Tuning a nanobody against an Actinomycetota toxin

The target is the toxin component of a toxin-antitoxin system from Actinomycetota, or possibly one domain of it. The site combines a strand bearing hydrophobic and acidic side chains with neighbouring loops, a second strand and a helix near the C-terminus.

Target sequence: MKIHESARKHGVADEDIVHAIDHALVIDDIGEEPDRWLVLGPDRAANMLEVVVLTTVEGTQLAIHAMRMRPAYEQLLRS

Starting nanobody: EVQLLESGGGEVQPGGSLRLSCAASGFSIDILKMSWYRQAPGKQREWVSVISYGDKTKYAESVKGRFTISRDNAKNTLYLQMSSLRAEDTAVYYCAKTIDLVVFGYTPPYTYWGQGTLVTVKP

Predicted complex (target, then binder):
């Protein structure tokens, strides 16, 4: 897992981004070319994050967006 | 509560146009994969179109060049602009969101469906 500078712009620590990915509650396919996923998962303090992860052509996973999960995604956690 | 509500269906003549809307509530559609499906009487539900991250679009071969999927993120609404309609386009049209869940073995993945909106293209 690599973390692109764009994933840091909302002040989420790299360790919290990795924690949210490793403990994801939702992984949603949001696109291709490259493959992209929306990940909803907790940081180390149990705050929900939204993270966007892509897979490069070399097969490397790269976090490109991370922030506190917006309330608009909360209902996706309830099924 | 997640809900999808389609509207805009109706009767049209061959060659006509309609715009379908799908109002989403309970989640933001802005970067998510959102799809249209349709089901003609006595047929299986079939995929029509998808819009995904970066507003990239794909279409079933039977509708390419005639249908355009789009969305308005400020209104949280998905659209299907249908043109050059044919009798075989007659169907109930559904918008849909499929979610993969990573929650200890309970019903993932699953799909949210709208109630559907009927499009009838007269012979």
């Amino acid at each position: 897992m690599k973390i692109h500078e764009s994933a840091r712009k909302h002040g989420v620590a790299d360790e919290d981004i990795v924690h949210a990915i490793d403990h994801a509650l939702v992984i949603d396919d949001i696109g291709e070319e490259p493959d992209r996923w929306l990940v909803l998962g907790p940081d180390r303090a149990a705050n929900m994050l939204e993270v966007v992860v892509l897979t490069t052509v070399e097969g490397t996973q790269l976090a490109i967006h991370a922030m506190r999960m917006r309330p608009a995604y909360e209902q996706l956690l309830r099924s | 509560e997640v809900q999808l509500l389609e509207s805009g269906g109706g009767e049209v003549q061959p060659g006509g146009s309609l715009r379908l809307s799908c109002a989403a509530s309970g989640f933001s559609i802005d970067i998510l994969k959102m799809s249209w499906y349709r089901q003609a009487p006595g047929k299986q539900r079939e995929w029509v179109s998808v819009i995904s991250y970066g507003d990239k679009t794909k279409y079933a071969e039977s509708v390419k060049g005639r249908f355009t999927i789009s969305r308005d993120n400020a209104k949280n609404t998905l659209y299907l602009q249908m043109s050059s309609l044919r009798a075989e386009d007659t169907a109930v049209y559904y918008c849909a969101k499929t979610i993969d869940l990573v929650v200890f073995g309970y019903t993932p993945p699953y799909t949210y469906w709208g109630q559907g909106t009927l499009v009838t293209v007269k012979p």

Every structure and outcome described here is computed, not measured. Numbering runs sequentially along each chain, without an antibody scheme. Swaps are always in the binder, and each design is built on and compared with the current lead, the best design so far.

Q: In CDR1, Ser28 grazes target Ala72 and Tyr73, while Ile99 in CDR3 rests on target Leu76. What does S28G/I99M do?

A: Predicted binding is about the same, so the starting nanobody remains the current lead. Gly28 makes a backbone hydrogen bond with target Ala72, and Met99 reaches target Asp28 as well as Leu76. Contacts lost by binder Glu1, Phe27 and Val102 may offset these gains.

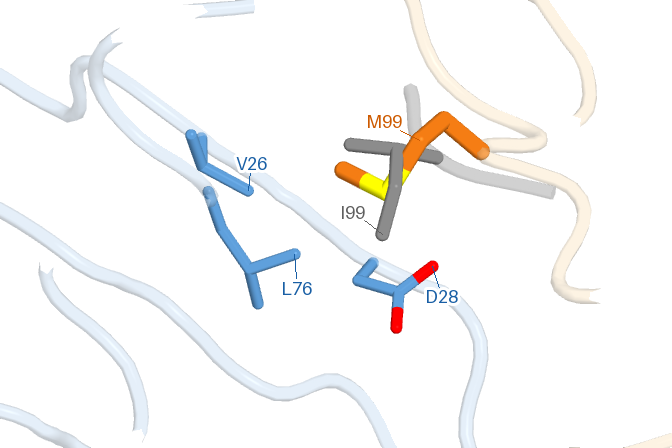
I99M is shown with the old side chain in gray, the new one in orange, and target Val26, Asp28 and Leu76 in blue. Dashes in these pictures mark polar contacts in a single prediction; only those that persist from model to model count as bonds in the text.

Q: Lys33 in CDR1 forms salt bridges with target Asp29 and Glu32 and lies against Ile30. Lys58 in CDR2 skims target Glu32. How does K33N/K58R fare?

A: It is predicted to bind worse. No reliable pose emerges, but a short, neutral asparagine cannot replace those salt bridges, which is a plausible cause.

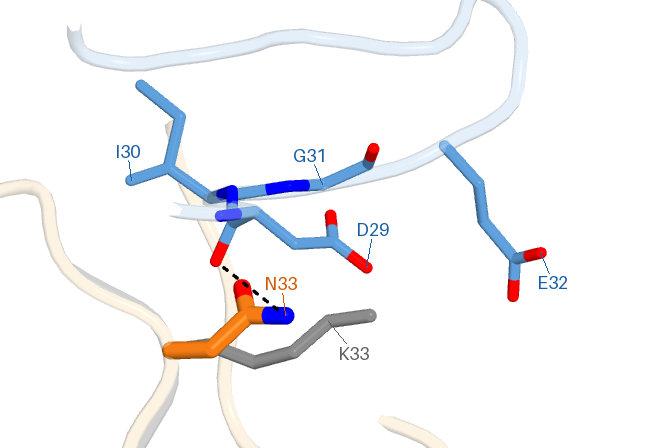
K33N is shown with target Asp29, Ile30, Gly31 and Glu32.

Q: In CDR3, Asp100 lightly touches target Val26, Ile27 and Asp28, and Tyr110 has no lasting contact. What follows from D100K/Y110K?

A: The modelled interaction gets stronger, and this becomes the current lead. Lys100 lies against target Ile27 and hydrogen-bonds to it backbone to backbone, while Lys110 brushes target Ser79. Binder Ile99 and Val102 gain packing, though Asp30 and Leu101 lose contacts. Removing a negative charge near target Asp28 may let CDR3 settle along the strand, but neither swap is tested alone.

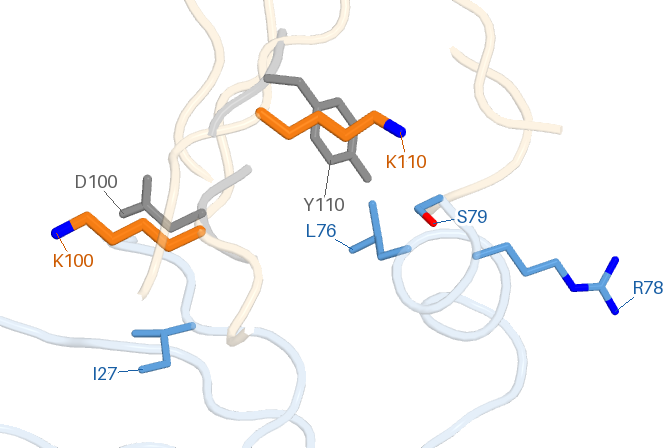
D100K/Y110K is shown with target Ile27, Leu76, Arg78 and Ser79.

Q: In CDR1, Asp30 now only grazes target Tyr73, and Ile31 skims target Ile30 and Tyr73. What about D30E/I31Y?

A: This design underperforms badly in silico. Without a dependable pose, there are no contacts to explain why.

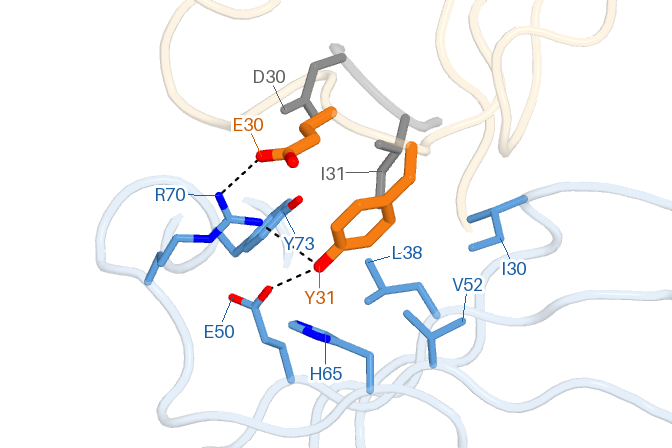
D30E/I31Y is shown with target residues including Ile30, Glu50, Arg70 and Tyr73.

Q: In CDR3, Lys97 forms a salt bridge with target Asp28, Thr98 brushes that residue, and Ile99 sits against target Val26 and Asp28. What happens with K97G/T98V/I99L?

A: It is predicted to bind far worse and cannot be placed with confidence. Glycine removes the charge that pairs with target Asp28 and may loosen the loop, although the other swaps could contribute.

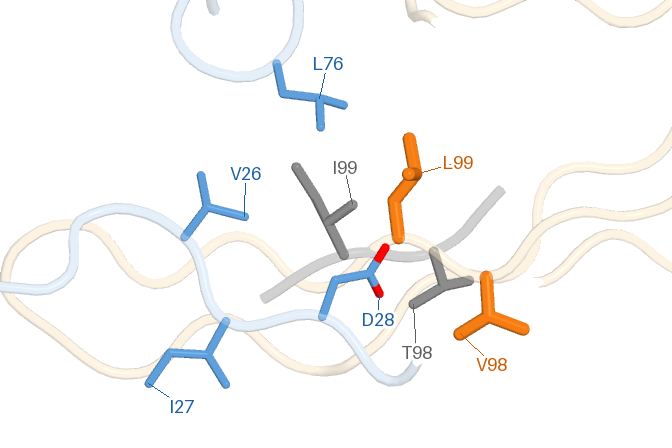
T98V/I99L is shown with target Val26, Ile27, Asp28 and Leu76.

Q: Val102 in CDR3 covers target Ala24, Leu25 and Ile27, with a backbone hydrogen bond to Leu25. Binder Thr98 just reaches target Asp28. How does T98R/V102M compare?

A: The modelled interaction gets much weaker. Arg98 forms no salt bridge. Met102 keeps the backbone bond but packs only against target Ile27, which binder Lys100 stops packing against. Compact valine may fit this patch better.

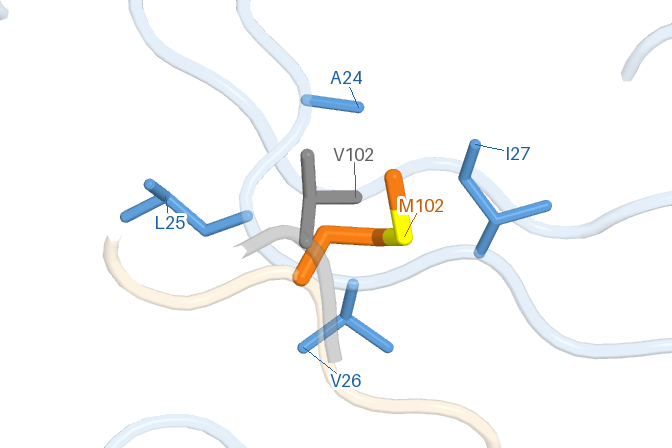
V102M is shown with target Ala24, Leu25, Val26 and Ile27.

Q: Leu32 in CDR1 leans on target Tyr73, and binder Ile99 on target Val26 and Asp28. What is the effect of L32Y/I99N?

A: The pair is expected to hurt greatly. No trustworthy pose results, but tyrosine may crowd the helix, and polar asparagine may be a poor partner for target Val26.

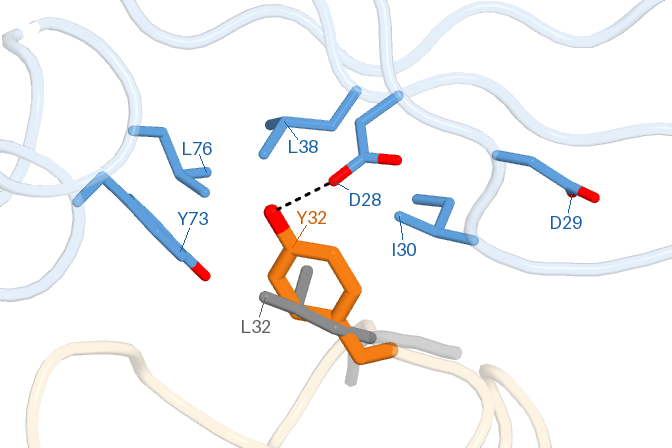
L32Y is shown with target residues including Asp28, Ile30, Tyr73 and Leu76.

Q: Binder Ile31 has only glancing contact with target Ile30 and Tyr73, and Pro108 in CDR3 has no steady partner. What does I31Y/P108R do?

A: It outperforms the current lead in silico and replaces it. Tyr31 packs against target Ile30 and hydrogen-bonds to Glu50, while Arg108 finds no stable contact and binder Ser28 loses a backbone bond to target Ala72. The tyrosine contacts may help, as may a change in CDR3 shape or charge.

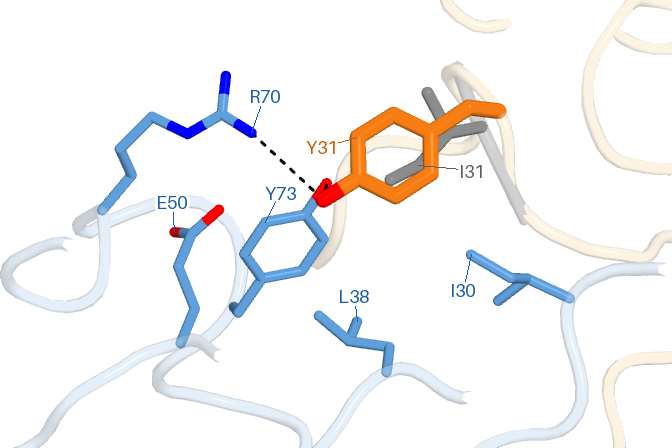
I31Y is shown with target Ile30, Leu38, Glu50, Arg70 and Tyr73.

Q: Gly26 in CDR1 skims target Ala72 and Gln75, and binder Ile99 still rests on target Val26 and Asp28. How does G26H/I99F fare?

A: It is predicted to bind much worse. His26 meets target Gln75, and Phe99 adds target Tyr73 and Leu76, but binder Val2 and Phe27 lose their packing on that helix, and Lys33 its packing on target Asp29. The new rings probably displace useful neighbours.

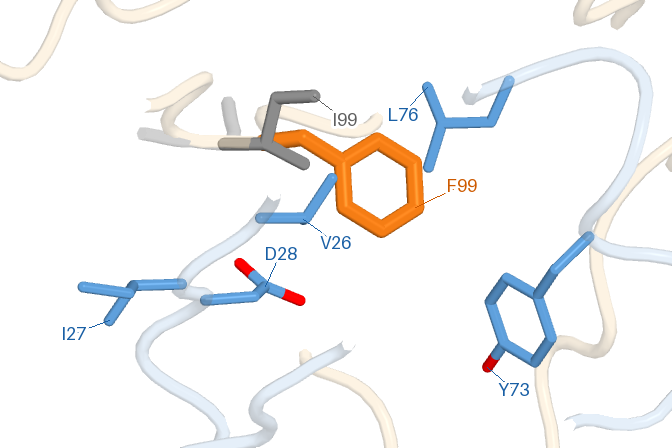
I99F is shown with target Val26, Ile27, Asp28, Tyr73 and Leu76.

Q: Binder Asp30 grazes target Tyr73. In CDR3, Phe104 has no lasting contact and Tyr112 lies on target Leu76. What comes of D30E/F104G/Y112F?

A: These swaps are expected to help and are carried forward. Glu30 and Gly104 gain no contacts, Phe112 eases off target Leu76, and binder Tyr31 loses its packing and hydrogen bond. Binder Ser28 regains its bond to target Ala72, but the contacts explain the gain poorly. Glu30 and Tyr31 fared badly together earlier, so their effect seems to depend on context.

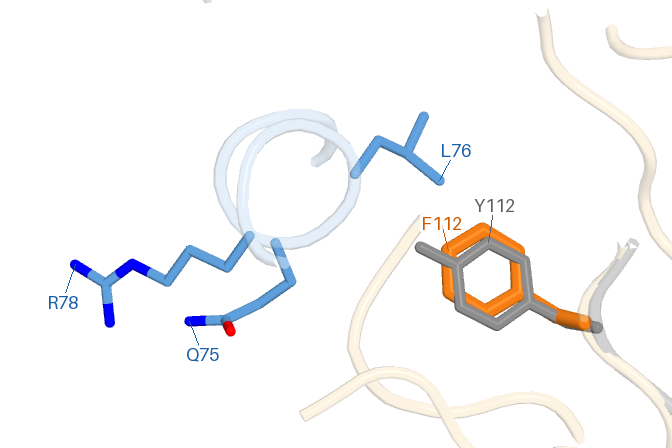
Y112F is shown with target Gln75, Leu76 and Arg78.

Q: Binder Glu30 brushes target Tyr73. Binder Lys33 pairs with target Asp29 and Glu32, and Lys58 now also pairs with that glutamate. What about E30F/K33Y/K58N?

A: The modelled interaction gets far weaker. Phe30 stays peripheral, Tyr33 lies along target Asp29 to Gly31, and Asn58 disengages. The lost salt bridges likely outweigh a new one between binder Lys100 and target Asp29.

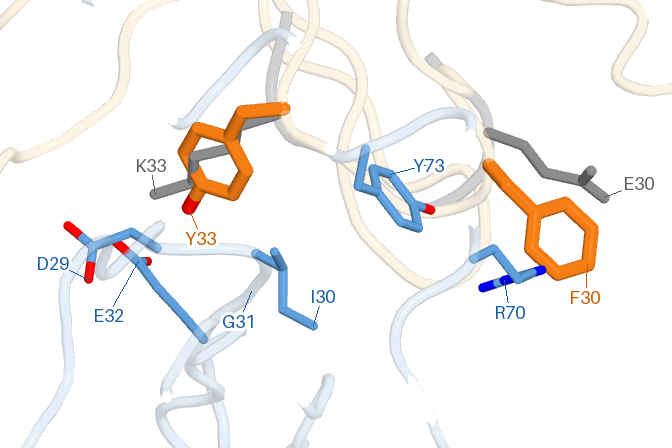
E30F/K33Y is shown with target residues including Asp29, Ile30, Glu32 and Tyr73.

Q: Tyr53 in CDR2 lies against target Ile30 and Arg36, with a backbone bond to Ile30. Binder Lys110 now rests on target Ser79. How does Y53Q/K110S compare?

A: It underperforms in silico. Gln53 keeps those contacts and adds a hydrogen bond to target Arg36, while Ser110 hardly reaches target Ser79. Losing the broad aromatic surface, or the lysine's reach and charge, may be responsible.

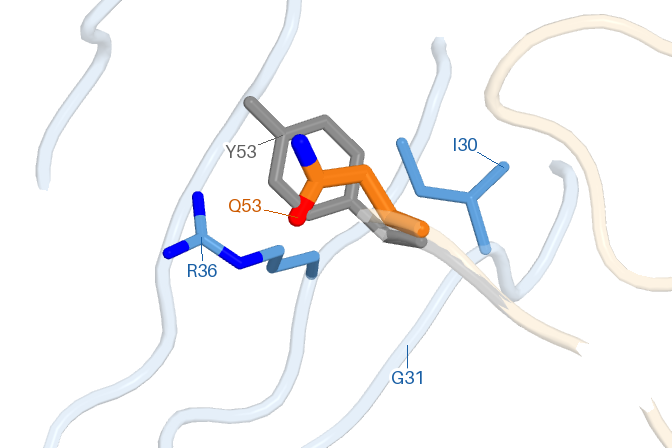
Y53Q is shown with target Ile30, Gly31 and Arg36.

Q: In CDR2, Tyr53 sits on target Ile30 and Arg36, and Lys56 hydrogen-bonds to the backbone of target Glu33. What does Y53R/K56R do?

A: It is expected to hurt. Arg53 loses target Ile30 and lies against the like-charged Arg36, while Arg56 gives up the hydrogen bond and only skims target Glu32. Repulsion and lost contacts probably both count.

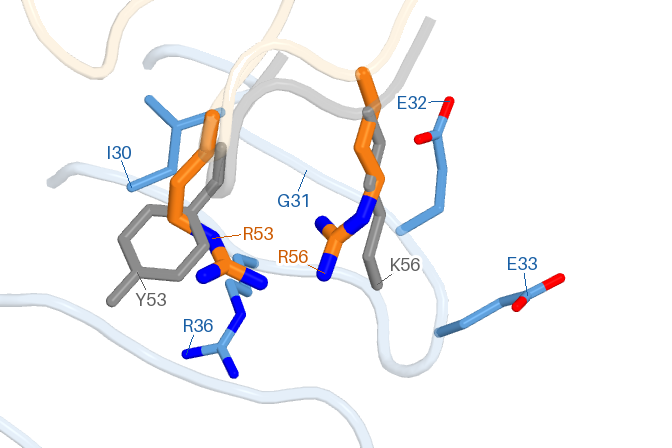
Y53R/K56R is shown with target Ile30, Gly31, Glu32, Glu33 and Arg36.

Q: Binder Tyr31 now just grazes target Ile30, while binder Val102 covers target Ala24, Leu25 and Ile27. What follows from Y31L/V102F?

A: The design is predicted to bind far worse. Leu31 and Phe102 keep the old contacts, but binder Lys100 loses its packing on target Ile27, as it did alongside Met102. This suggests that bulk at 102 disturbs its neighbour, though neither design isolates that swap.

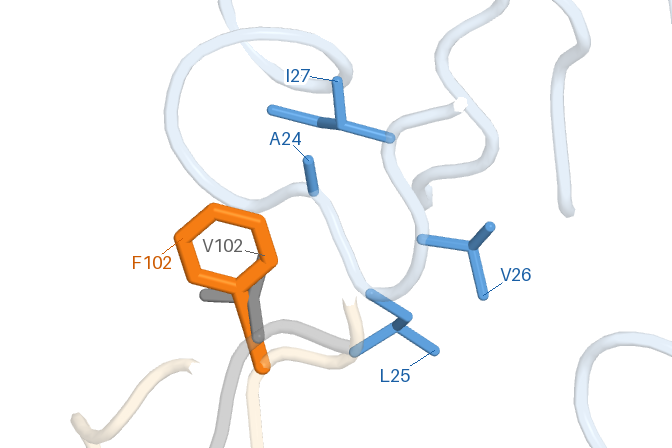
V102F is shown with target Ala24, Leu25, Val26 and Ile27.

Q: Binder Tyr31 lightly touches target Ile30, and Val103 in CDR3 has no steady partner. How does Y31I/V103E fare?

A: It draws about level in silico, and the current lead stays. Ile31 brushes target Ile30 and Tyr73, and Glu103 remains unengaged. Neither side chain appears essential in this setting.

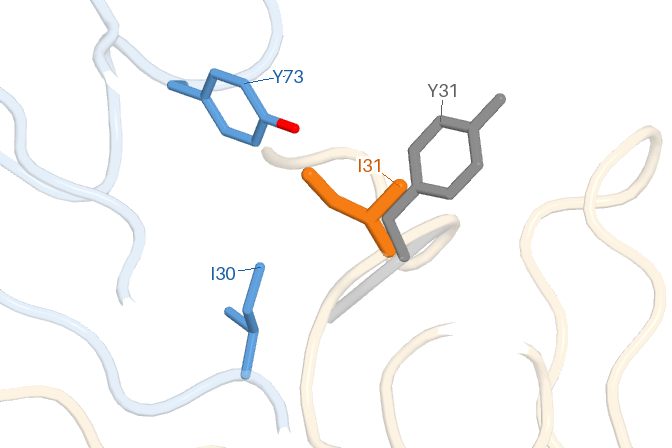
Y31I is shown with target Ile30 and Tyr73.

Q: Binder Lys33 forms salt bridges with target Asp29 and Glu32, and binder Lys100 holds target Ile27 through packing and a backbone bond. What happens with K33L/K100V?

A: The modelled interaction gets much weaker. Val100 preserves both contacts, and Leu33 packs against target Asp29 and Ile30 without the salt bridges. Lost charge at 33 is the likelier cause.

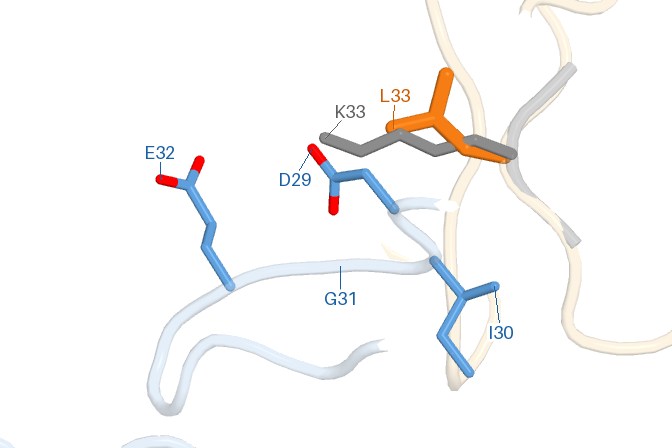
K33L is shown with target Asp29, Ile30, Gly31 and Glu32.

The best design overall carries D30E/I31Y/D100K/F104G/P108R/Y110K/Y112F. It is predicted to bind far better than the start, with a confidently modelled interface.

Final sequence: EVQLLESGGGEVQPGGSLRLSCAASGFSIEYLKMSWYRQAPGKQREWVSVISYGDKTKYAESVKGRFTISRDNAKNTLYLQMSSLRAEDTAVYYCAKTIKLVVGGYTRPKTFWGQGTLVTVKP

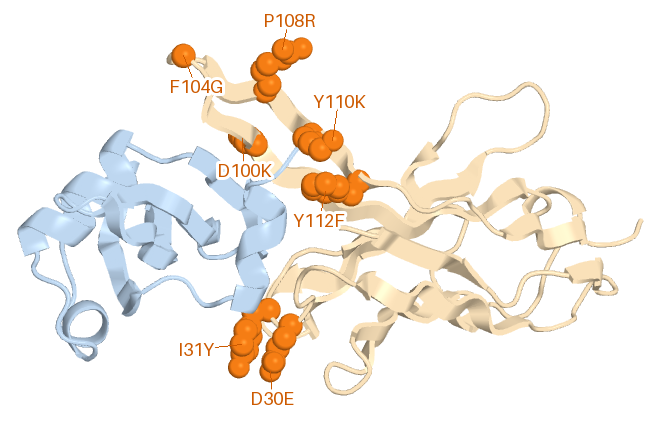
The final complex shows the target in pale blue and the binder in pale orange, with side chains that differ from the start as orange spheres.

The predictions favor positive binder side chains facing the target's acids: Lys33 at Asp29 and Glu32, Lys58 at Glu32, and Lys97 at Asp28. They also favor a CDR3 that follows the target strand, with backbone bonds from positions 100 and 102 and branched hydrophobic side chains at 99 and 102. An aromatic residue at binder position 53 appears to suit target Ile30 and Arg36, while binder Val2, Phe27 and Leu32 cover the helix.

Because swaps come in groups, these preferences are inferences. The models argue against neutral residues at binder positions 33 and 97, an aromatic ring at 99, extra bulk at 102, and a positive charge at 53 beside target Arg36.